# Side-chain replacements in a minibinder against a MarR family regulator

The target is a MarR family winged helix-turn-helix transcriptional regulator from Alloalcanivorax xenomutans.

Target sequence: MRELIQAVRTANHVFSQLFAEAVEPLGLPVSQAEVLLLLHEKGPLTTTALSKLTLVRPGNLTRIVDKLVSEDFLERRASHEDLRRANILLTTKGQDAAHQIQGLQQPILDWGRTVVGEQDLRRATDVLRRLAEHRGAR

Starting binder sequence: SESSSSESEEERLRRELRFLIRKYRAFLRRIAITIAMLRDVRSRIKSGGENVEEKKKIYKSMKRQLKSLIRQAARVRRRIREVRKQL

Co-folded model of the target and the binder:
Amino acid sequence: MRELIQAVRTANHVFSQLFAEAVEPLGLPVSQAEVLLLLHEKGPLTTTALSKLTLVRPGNLTRIVDKLVSEDFLERRASHEDLRRANILLTTKGQDAAHQIQGLQQPILDWGRTVVGEQDLRRATDVLRRLAEHRGAR
Amino acid sequence: SESSSSESEEERLRRELRFLIRKYRAFLRRIAITIAMLRDVRSRIKSGGENVEEKKKIYKSMKRQLKSLIRQAARVRRRIREVRKQL
């Protein structure tokens, strides 16, 4: 268990740096790029859902979303039942940016598939998801 | 507003130029990293481990991605030249 935790910390540091370098040509902060990419992959999400899916600190997520809305990458669609649960959506500008982020990240993902076999990727992903769900199970 | 209109165009072009130069340098760094990754993939193919054919497919895909990065950098370089001509 301790060895796994150290390996996860090392891998997270390496992948965070690789992602930052990949998206650098767009001139966007890493935290903004991560939000755009996630919304592109998952579709519209609430701030609560985004907080659970991102590595962005909860206190900063609202500022990131507000900044992206002000720059026309995102828009909020109010829920007619609860305004605090508004969905956050990509604009056309946001979709174009997310597509560029995907393209810039692709060599890193492809390289990773040569380092780790498909079966090991699935097993590792399942293990890490189960560990992360334990914290959020309550 | 009267003086900002004239200064705004030149100011806009100089701001765009600074942005484009940073973007170009970022693409060059990305290209360098991709080349290093391609070398690592080639080494893994030569080592003869499992899934060699899949790794070869990935290598070809990454070479296409490198070519795309080089084209994007060239496009930014051409835009830099165009902006400089307007100044």

Every structure and binding outcome here comes from computation, not measurement.

Trial 1. The binder takes glutamine in place of Arg29, a first-helix residue that forms a salt bridge with the target's Glu24. The predicted call: worse. The pose shifts, with Gln29 hydrogen-bonding to the target's Glu21 backbone while binder Ala26 and Phe27 leave target Pro25. The new contacts apparently do not repay those lost, and the starting design remains the incumbent.

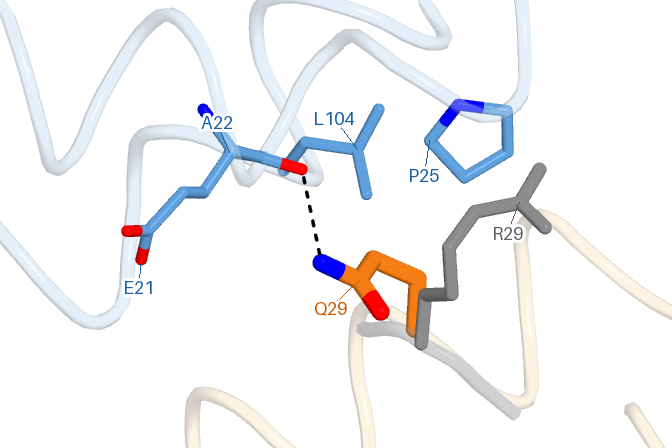
Glutamine (orange) in place of Arg29 (gray, old binder overlaid on the new pose), with target Glu21, Ala22, Pro25 and Leu104 (blue). The close-ups each come from a single predicted structure, whose polar contacts are dashed; the description keeps to bonds found in a majority of the models.

Trial 2. Valine goes in place of Thr34, which grazes the target's Pro107 from the first helix. The variant is predicted to enhance affinity. Val34 rests against Pro107, probably because trading a hydroxyl for a methyl suits the nonpolar ring. This design becomes the incumbent.

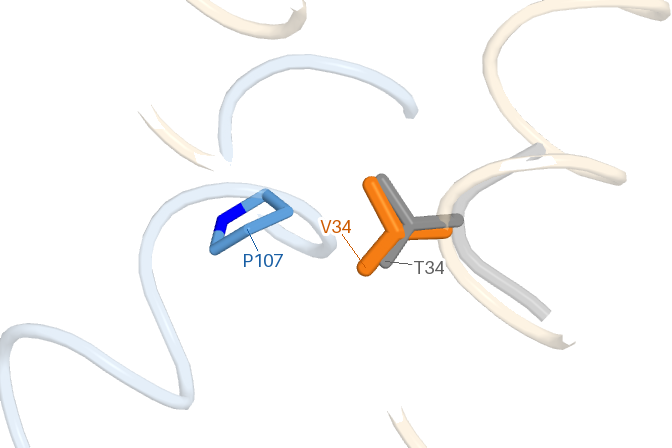
Valine in place of Thr34, with target Pro107.

Trial 3. Glutamate goes in place of Ile58, a second-helix residue lying against target Asp110, Arg113 and Thr114. With this replacement, the complex is expected to be less stable. Glu58 gains a salt bridge to Arg113 but sits near Asp110, so repulsion and the cost of shedding water may outweigh the gain. Ile58 stays.

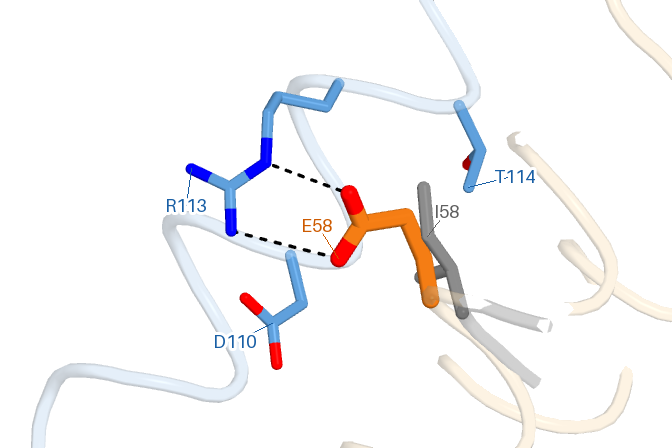
Glutamate in place of Ile58, with target Asp110, Arg113 and Thr114.

Trial 4. The second helix takes isoleucine in place of Leu69, which only brushes target Leu104, and methionine in place of Gln72, which has no lasting contact. Bottom line: improved predicted binding. Both new side chains meet Leu104, and Met72 also reaches target Gln100. Covering the leucine with nonpolar groups plausibly helps, though neither replacement can be credited alone. Both join the incumbent.

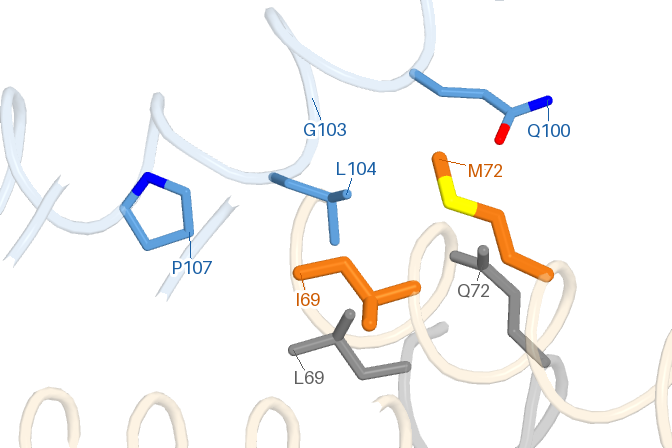
Isoleucine and methionine in place of Leu69 and Gln72, with target Gln100 and Leu104.

Trial 5. The second helix takes arginine in place of Met62, which touches target Asp110 and Trp111, and leucine in place of Gln65, which contacts target Gln106 and Pro107 and hydrogen-bonds to Asp110. The predicted call: far worse. No reliable pose emerges, so contacts cannot explain the loss. Neither replacement is kept.

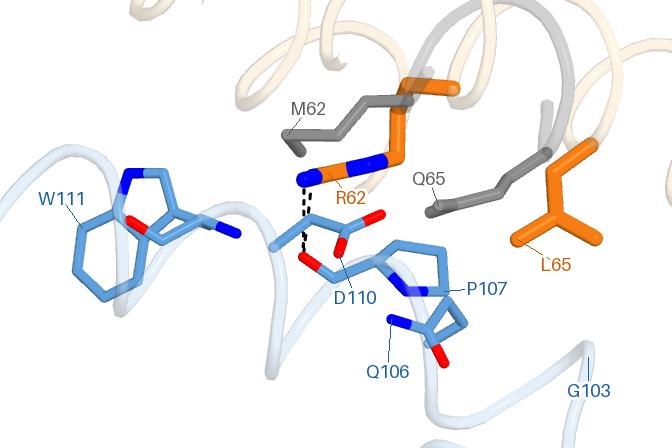
Arginine and leucine in place of Met62 and Gln65, with target Gln106, Pro107, Asp110 and Trp111.

Trial 6. Glutamine goes in place of Glu54, a second-helix residue salt-bridged to target Arg113 but close to the like-charged Glu118. The variant is computed to be affinity-neutral. Gln54 hydrogen-bonds to target Glu118, and losing an attraction may be offset by losing a repulsion. The incumbent stands.

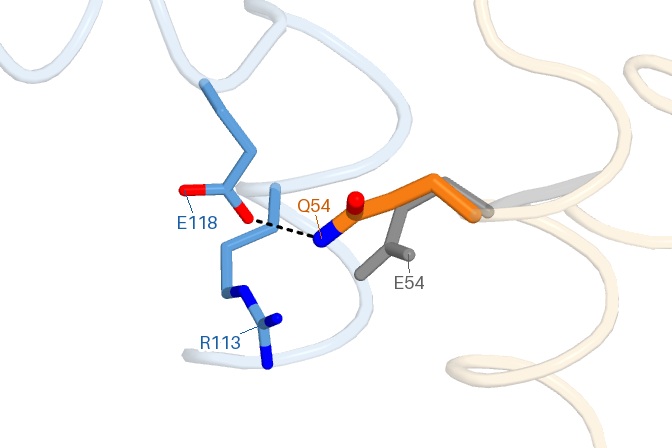
Glutamine in place of Glu54, with target Arg113 and Glu118.

Trial 7. The first helix takes serine in place of Ala26, which touches target Glu24 and Pro25, and phenylalanine in place of Met37, which touches target Pro107, Ile108 and Trp111. Assuming both replacements, the modelled complex is less stable. Ser26 hydrogen-bonds to Glu24, but Phe37 misses Pro107, and binder Arg30 loses its hydrogen bond to the target's Leu104 backbone. Either replacement could be responsible, and both are dropped.

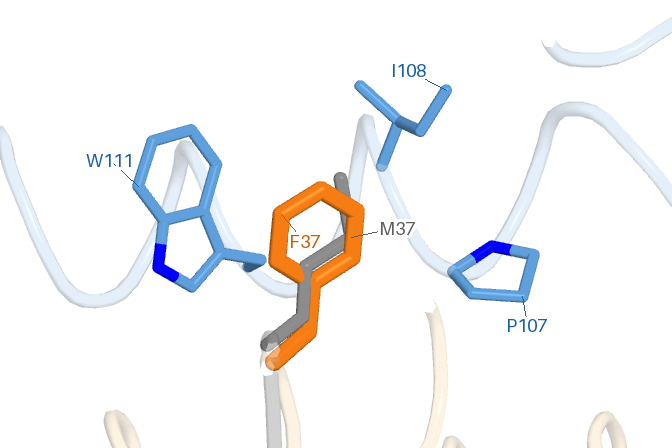
Phenylalanine in place of Met37, with target Pro107, Ile108 and Trp111.

Trial 8. Glutamate goes in place of Met62, which lies against target Asp110 and Trp111. Bottom line: much poorer predicted binding. Glu62 hydrogen-bonds to the Trp111 backbone but gives up packing against that residue. Putting an acid beside Asp110 while removing nonpolar cover from the tryptophan is the likely cost. Met62 stays.

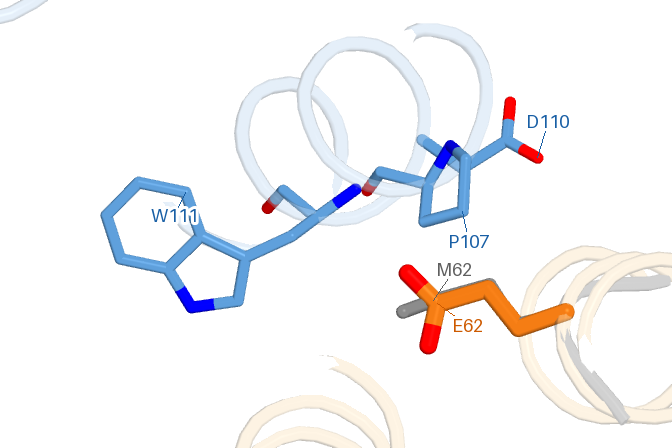
Glutamate in place of Met62, with target Pro107, Asp110 and Trp111.

Trial 9. The binder takes phenylalanine in place of Met37, beside target Pro107, Ile108 and Trp111, and methionine in place of Ile69, beside target Leu104. The predicted call: far worse. Both positions keep their partners, so the contacts offer no explanation. Phe37 also appears in trial 7, which casts suspicion on it without isolating it. The incumbent stands.

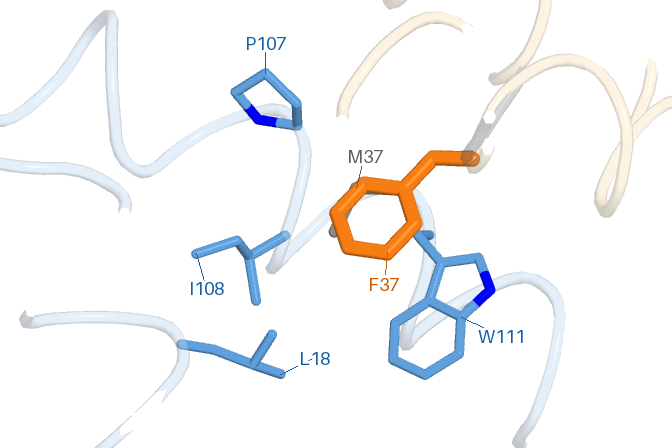
Phenylalanine in place of Met37, with target Leu18, Pro107, Ile108 and Trp111.

Trial 10. Arginine goes in place of Lys55, which meets target Thr114 from the second helix. The variant is predicted to leave affinity about unchanged. Arg55 keeps the contact and adds a hydrogen bond to the Thr114 backbone, perhaps worth little more than the bonds to water it displaces. Lys55 stays.

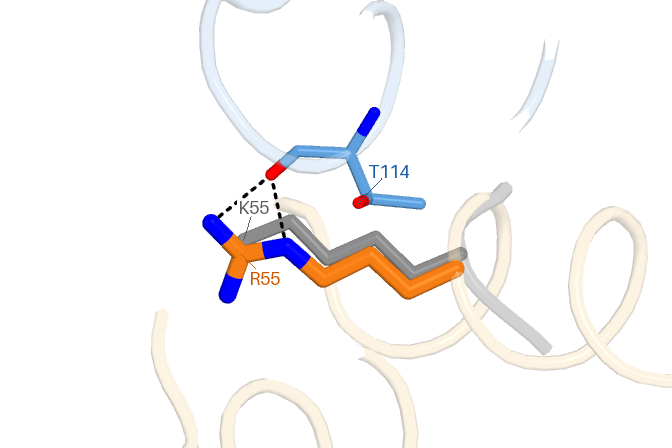
Arginine in place of Lys55, with target Thr114.

Trial 11. Asparagine goes in place of Glu54, the acid near target Arg113 and Glu118. With this replacement, the complex is expected to be about as stable as before. Asn54 makes no persistent contact, suggesting that this position contributes little overall. The incumbent stands.

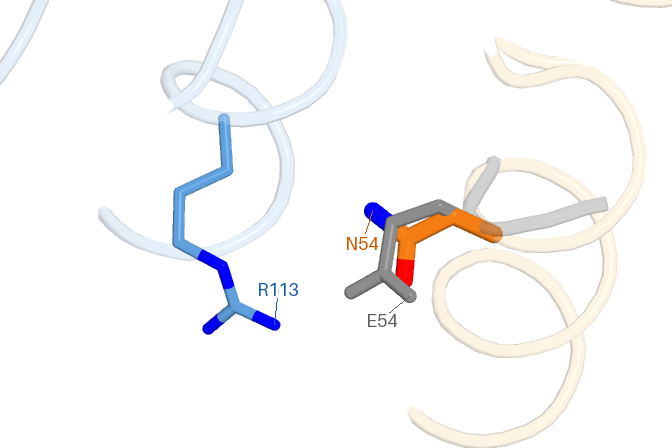
Asparagine in place of Glu54, with target Arg113.

Trial 12. The binder takes aspartate in place of Glu54, the partner of target Arg113, and leucine in place of Ile69, which rests on target Leu104. Bottom line: poorer predicted binding. Asp54 has no steady partner, Leu69 only skims Leu104, and binder Met72 loses target Gln100. Given the earlier tolerance at 54, looser packing at 69 seems the likelier cause. Both replacements are dropped.

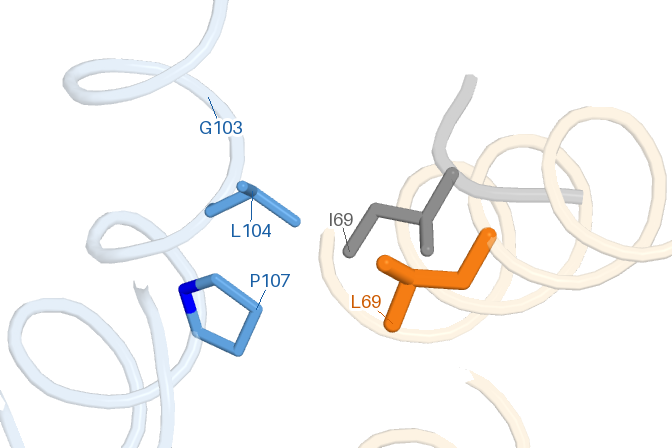
Leucine in place of Ile69, with target Gly103, Leu104 and Pro107.

Trial 13. Valine goes in place of Ala26, which sits against target Glu24 and Pro25. The predicted call: worse. Val26 keeps these neighbours, but binder Arg29 loses its salt bridge to Glu24. The branched side chain may be too bulky for this close approach. Ala26 stays.

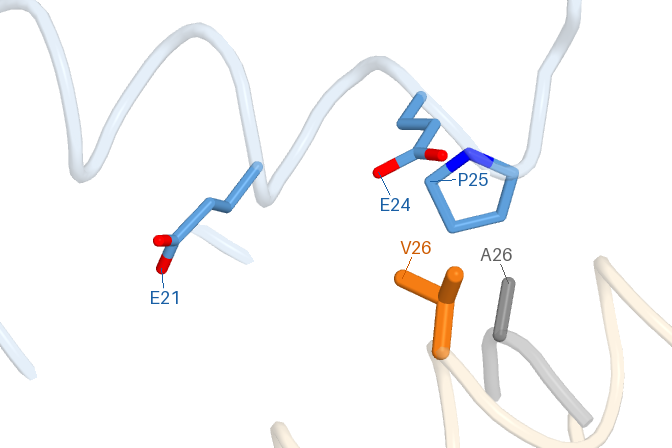
Valine in place of Ala26, with target Glu21, Glu24 and Pro25.

Trial 14. Tyrosine goes in place of Arg30, a first-helix residue that touches target Ala22 and Ile108 and hydrogen-bonds to the Leu104 backbone. The variant is predicted to enhance affinity. Tyr30 preserves those interactions and adds packing against target Glu21 and Leu104. Nearby, binder Arg29 switches its salt bridge from Glu24 to Glu21, and binder Met37 reaches target Leu18. The ring probably fills this largely nonpolar space better while retaining a polar tip. Tyr30 joins the incumbent.

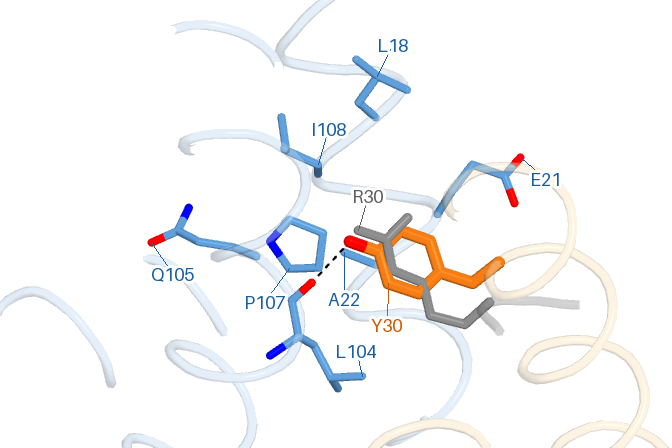
Tyrosine in place of Arg30, with target Leu18, Glu21, Ala22, Leu104 and Ile108.

Trial 15. The binder takes glutamine in place of Ile58, against target Asp110, Arg113 and Thr114, and tyrosine in place of Met62, against target Pro107, Asp110 and Trp111. Assuming both replacements, the modelled complex is less stable. Both new residues hydrogen-bond to Thr114, and Tyr62 also bonds to the target backbone, but the isoleucine's packing disappears. Added hydrogen bonds seem a poor exchange for nonpolar fit here. The incumbent stands.

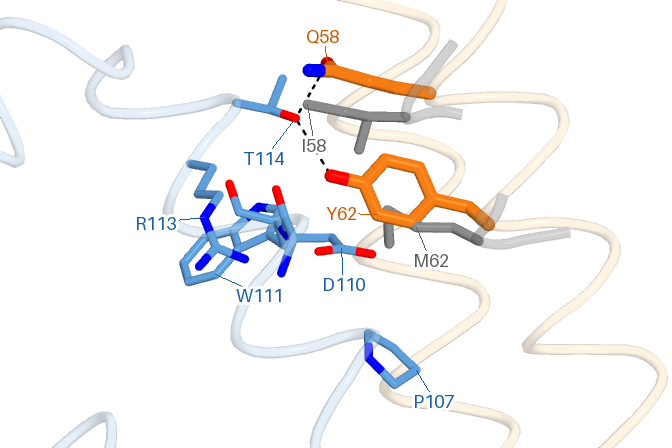
Glutamine and tyrosine in place of Ile58 and Met62, with target Asp110, Trp111, Arg113 and Thr114.

Trial 16. Phenylalanine goes in place of Ser61, which grazes target Asp110 from the second helix. Bottom line: predicted binding is essentially unaffected. Even the large ring hardly reaches Asp110, suggesting a position at the interface's edge. Ser61 stays.

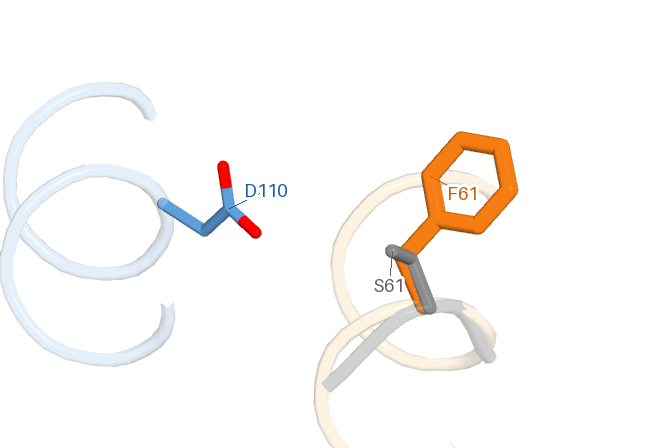
Phenylalanine in place of Ser61, with target Asp110.

Trial 17. Isoleucine goes in place of Val34, which rests against target Pro107. The predicted call: no real difference. Ile34 holds that contact while binder Met62 loses it, so the extra carbon may merely redistribute packing. Val34 stays.

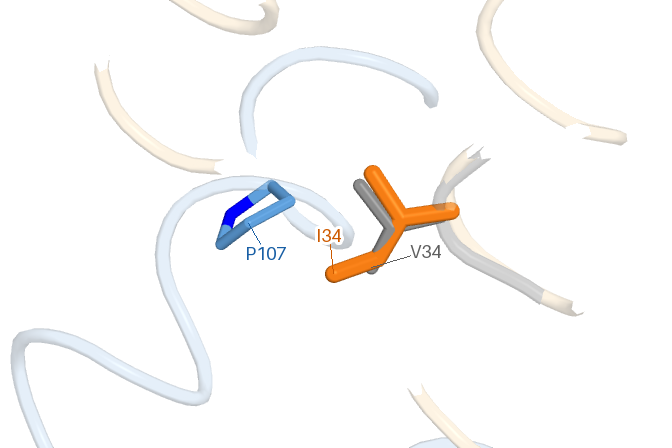
Isoleucine in place of Val34, with target Pro107.

Trial 18. The binder takes serine in place of Val41, a first-helix neighbour of target Thr114, and phenylalanine in place of Gln65, which contacts target Gln106, Pro107 and Asp110. The variant is computed to be affinity-neutral. Ser41 hydrogen-bonds to Thr114, while Phe65 forfeits the Asp110 hydrogen bond and extends to target Gly103. Gains and losses may cancel, and neither replacement is kept.

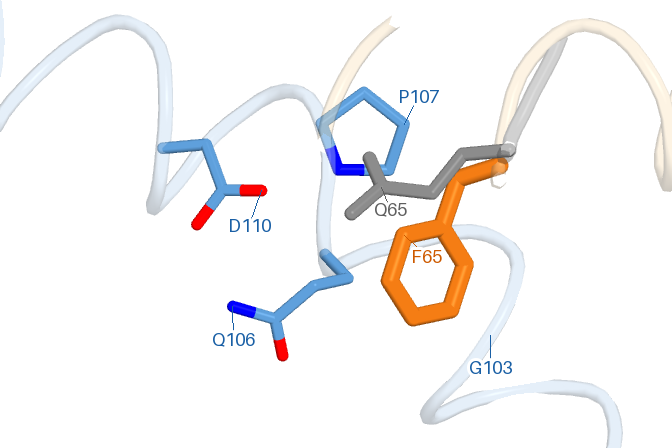
Phenylalanine in place of Gln65, with target Gly103, Gln106, Pro107 and Asp110.

Trial 19. The binder takes valine in place of Ile58 and serine in place of Met62, residues that together cover target Pro107, Asp110, Trp111, Arg113 and Thr114. With both replacements, the complex is expected to be less stable. Val58 misses Arg113, Ser62 misses Trp111, and binder Gln65 loses its hydrogen bond to Asp110. The shorter side chains probably leave the interface underfilled. The incumbent stands.

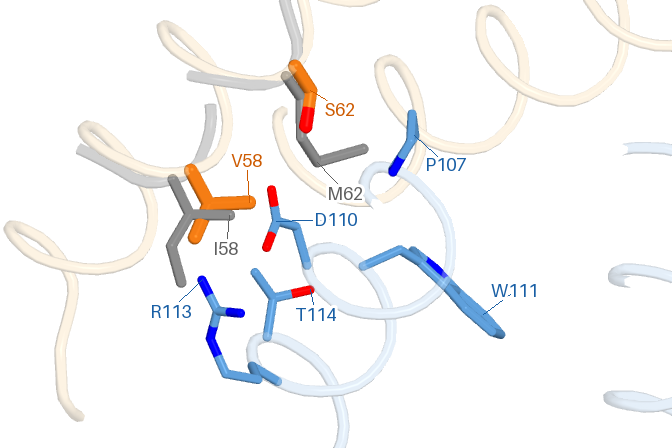
Valine and serine in place of Ile58 and Met62, with target Pro107, Asp110, Trp111, Arg113 and Thr114.

The best design overall is the incumbent from trial 14, carrying Tyr30, Val34, Ile69 and Met72. It is predicted to bind far better than the start, with a confidently modelled interface.

Final binder sequence: SESSSSESEEERLRRELRFLIRKYRAFLRYIAIVIAMLRDVRSRIKSGGENVEEKKKIYKSMKRQLKSIIRMAARVRRRIREVRKQL

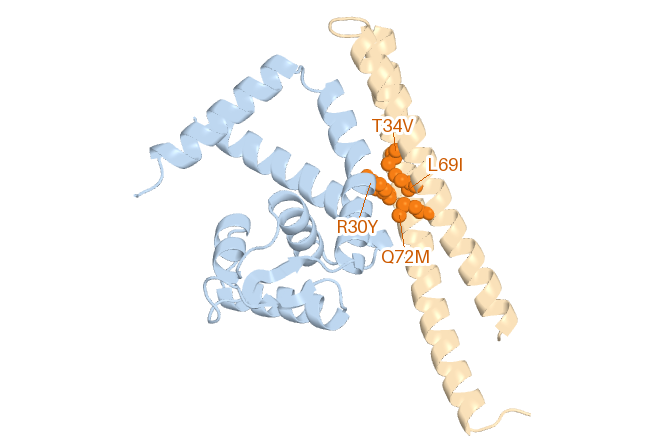
The final complex, with the target pale blue, the binder pale orange and the side chains that differ from the start as orange spheres.

Against this target, the predictions favor close nonpolar packing along its Leu104, Pro107, Ile108 and Trp111. On the binder's first helix, that means tyrosine at 30, valine or isoleucine at 34, and probably the flexible methionine at 37. A small alanine at 26 and arginine at 29 suit the target's neighbouring acidic stretch. On the second helix, the predictions favor isoleucine at 58, methionine at 62, and the pairing of isoleucine at 69 with methionine at 72.

Binder positions 54, 55 and 61 tolerate the single replacements tried without predicted gain, as do 41 and 65 when changed together to serine and phenylalanine. The predictions argue against acids at 58 or 62, shortening those two residues together, added bulk at 26 and, less certainly, phenylalanine at 37. Around 58 and 62 especially, they favor keeping nonpolar side chains over gaining a hydrogen bond or salt bridge.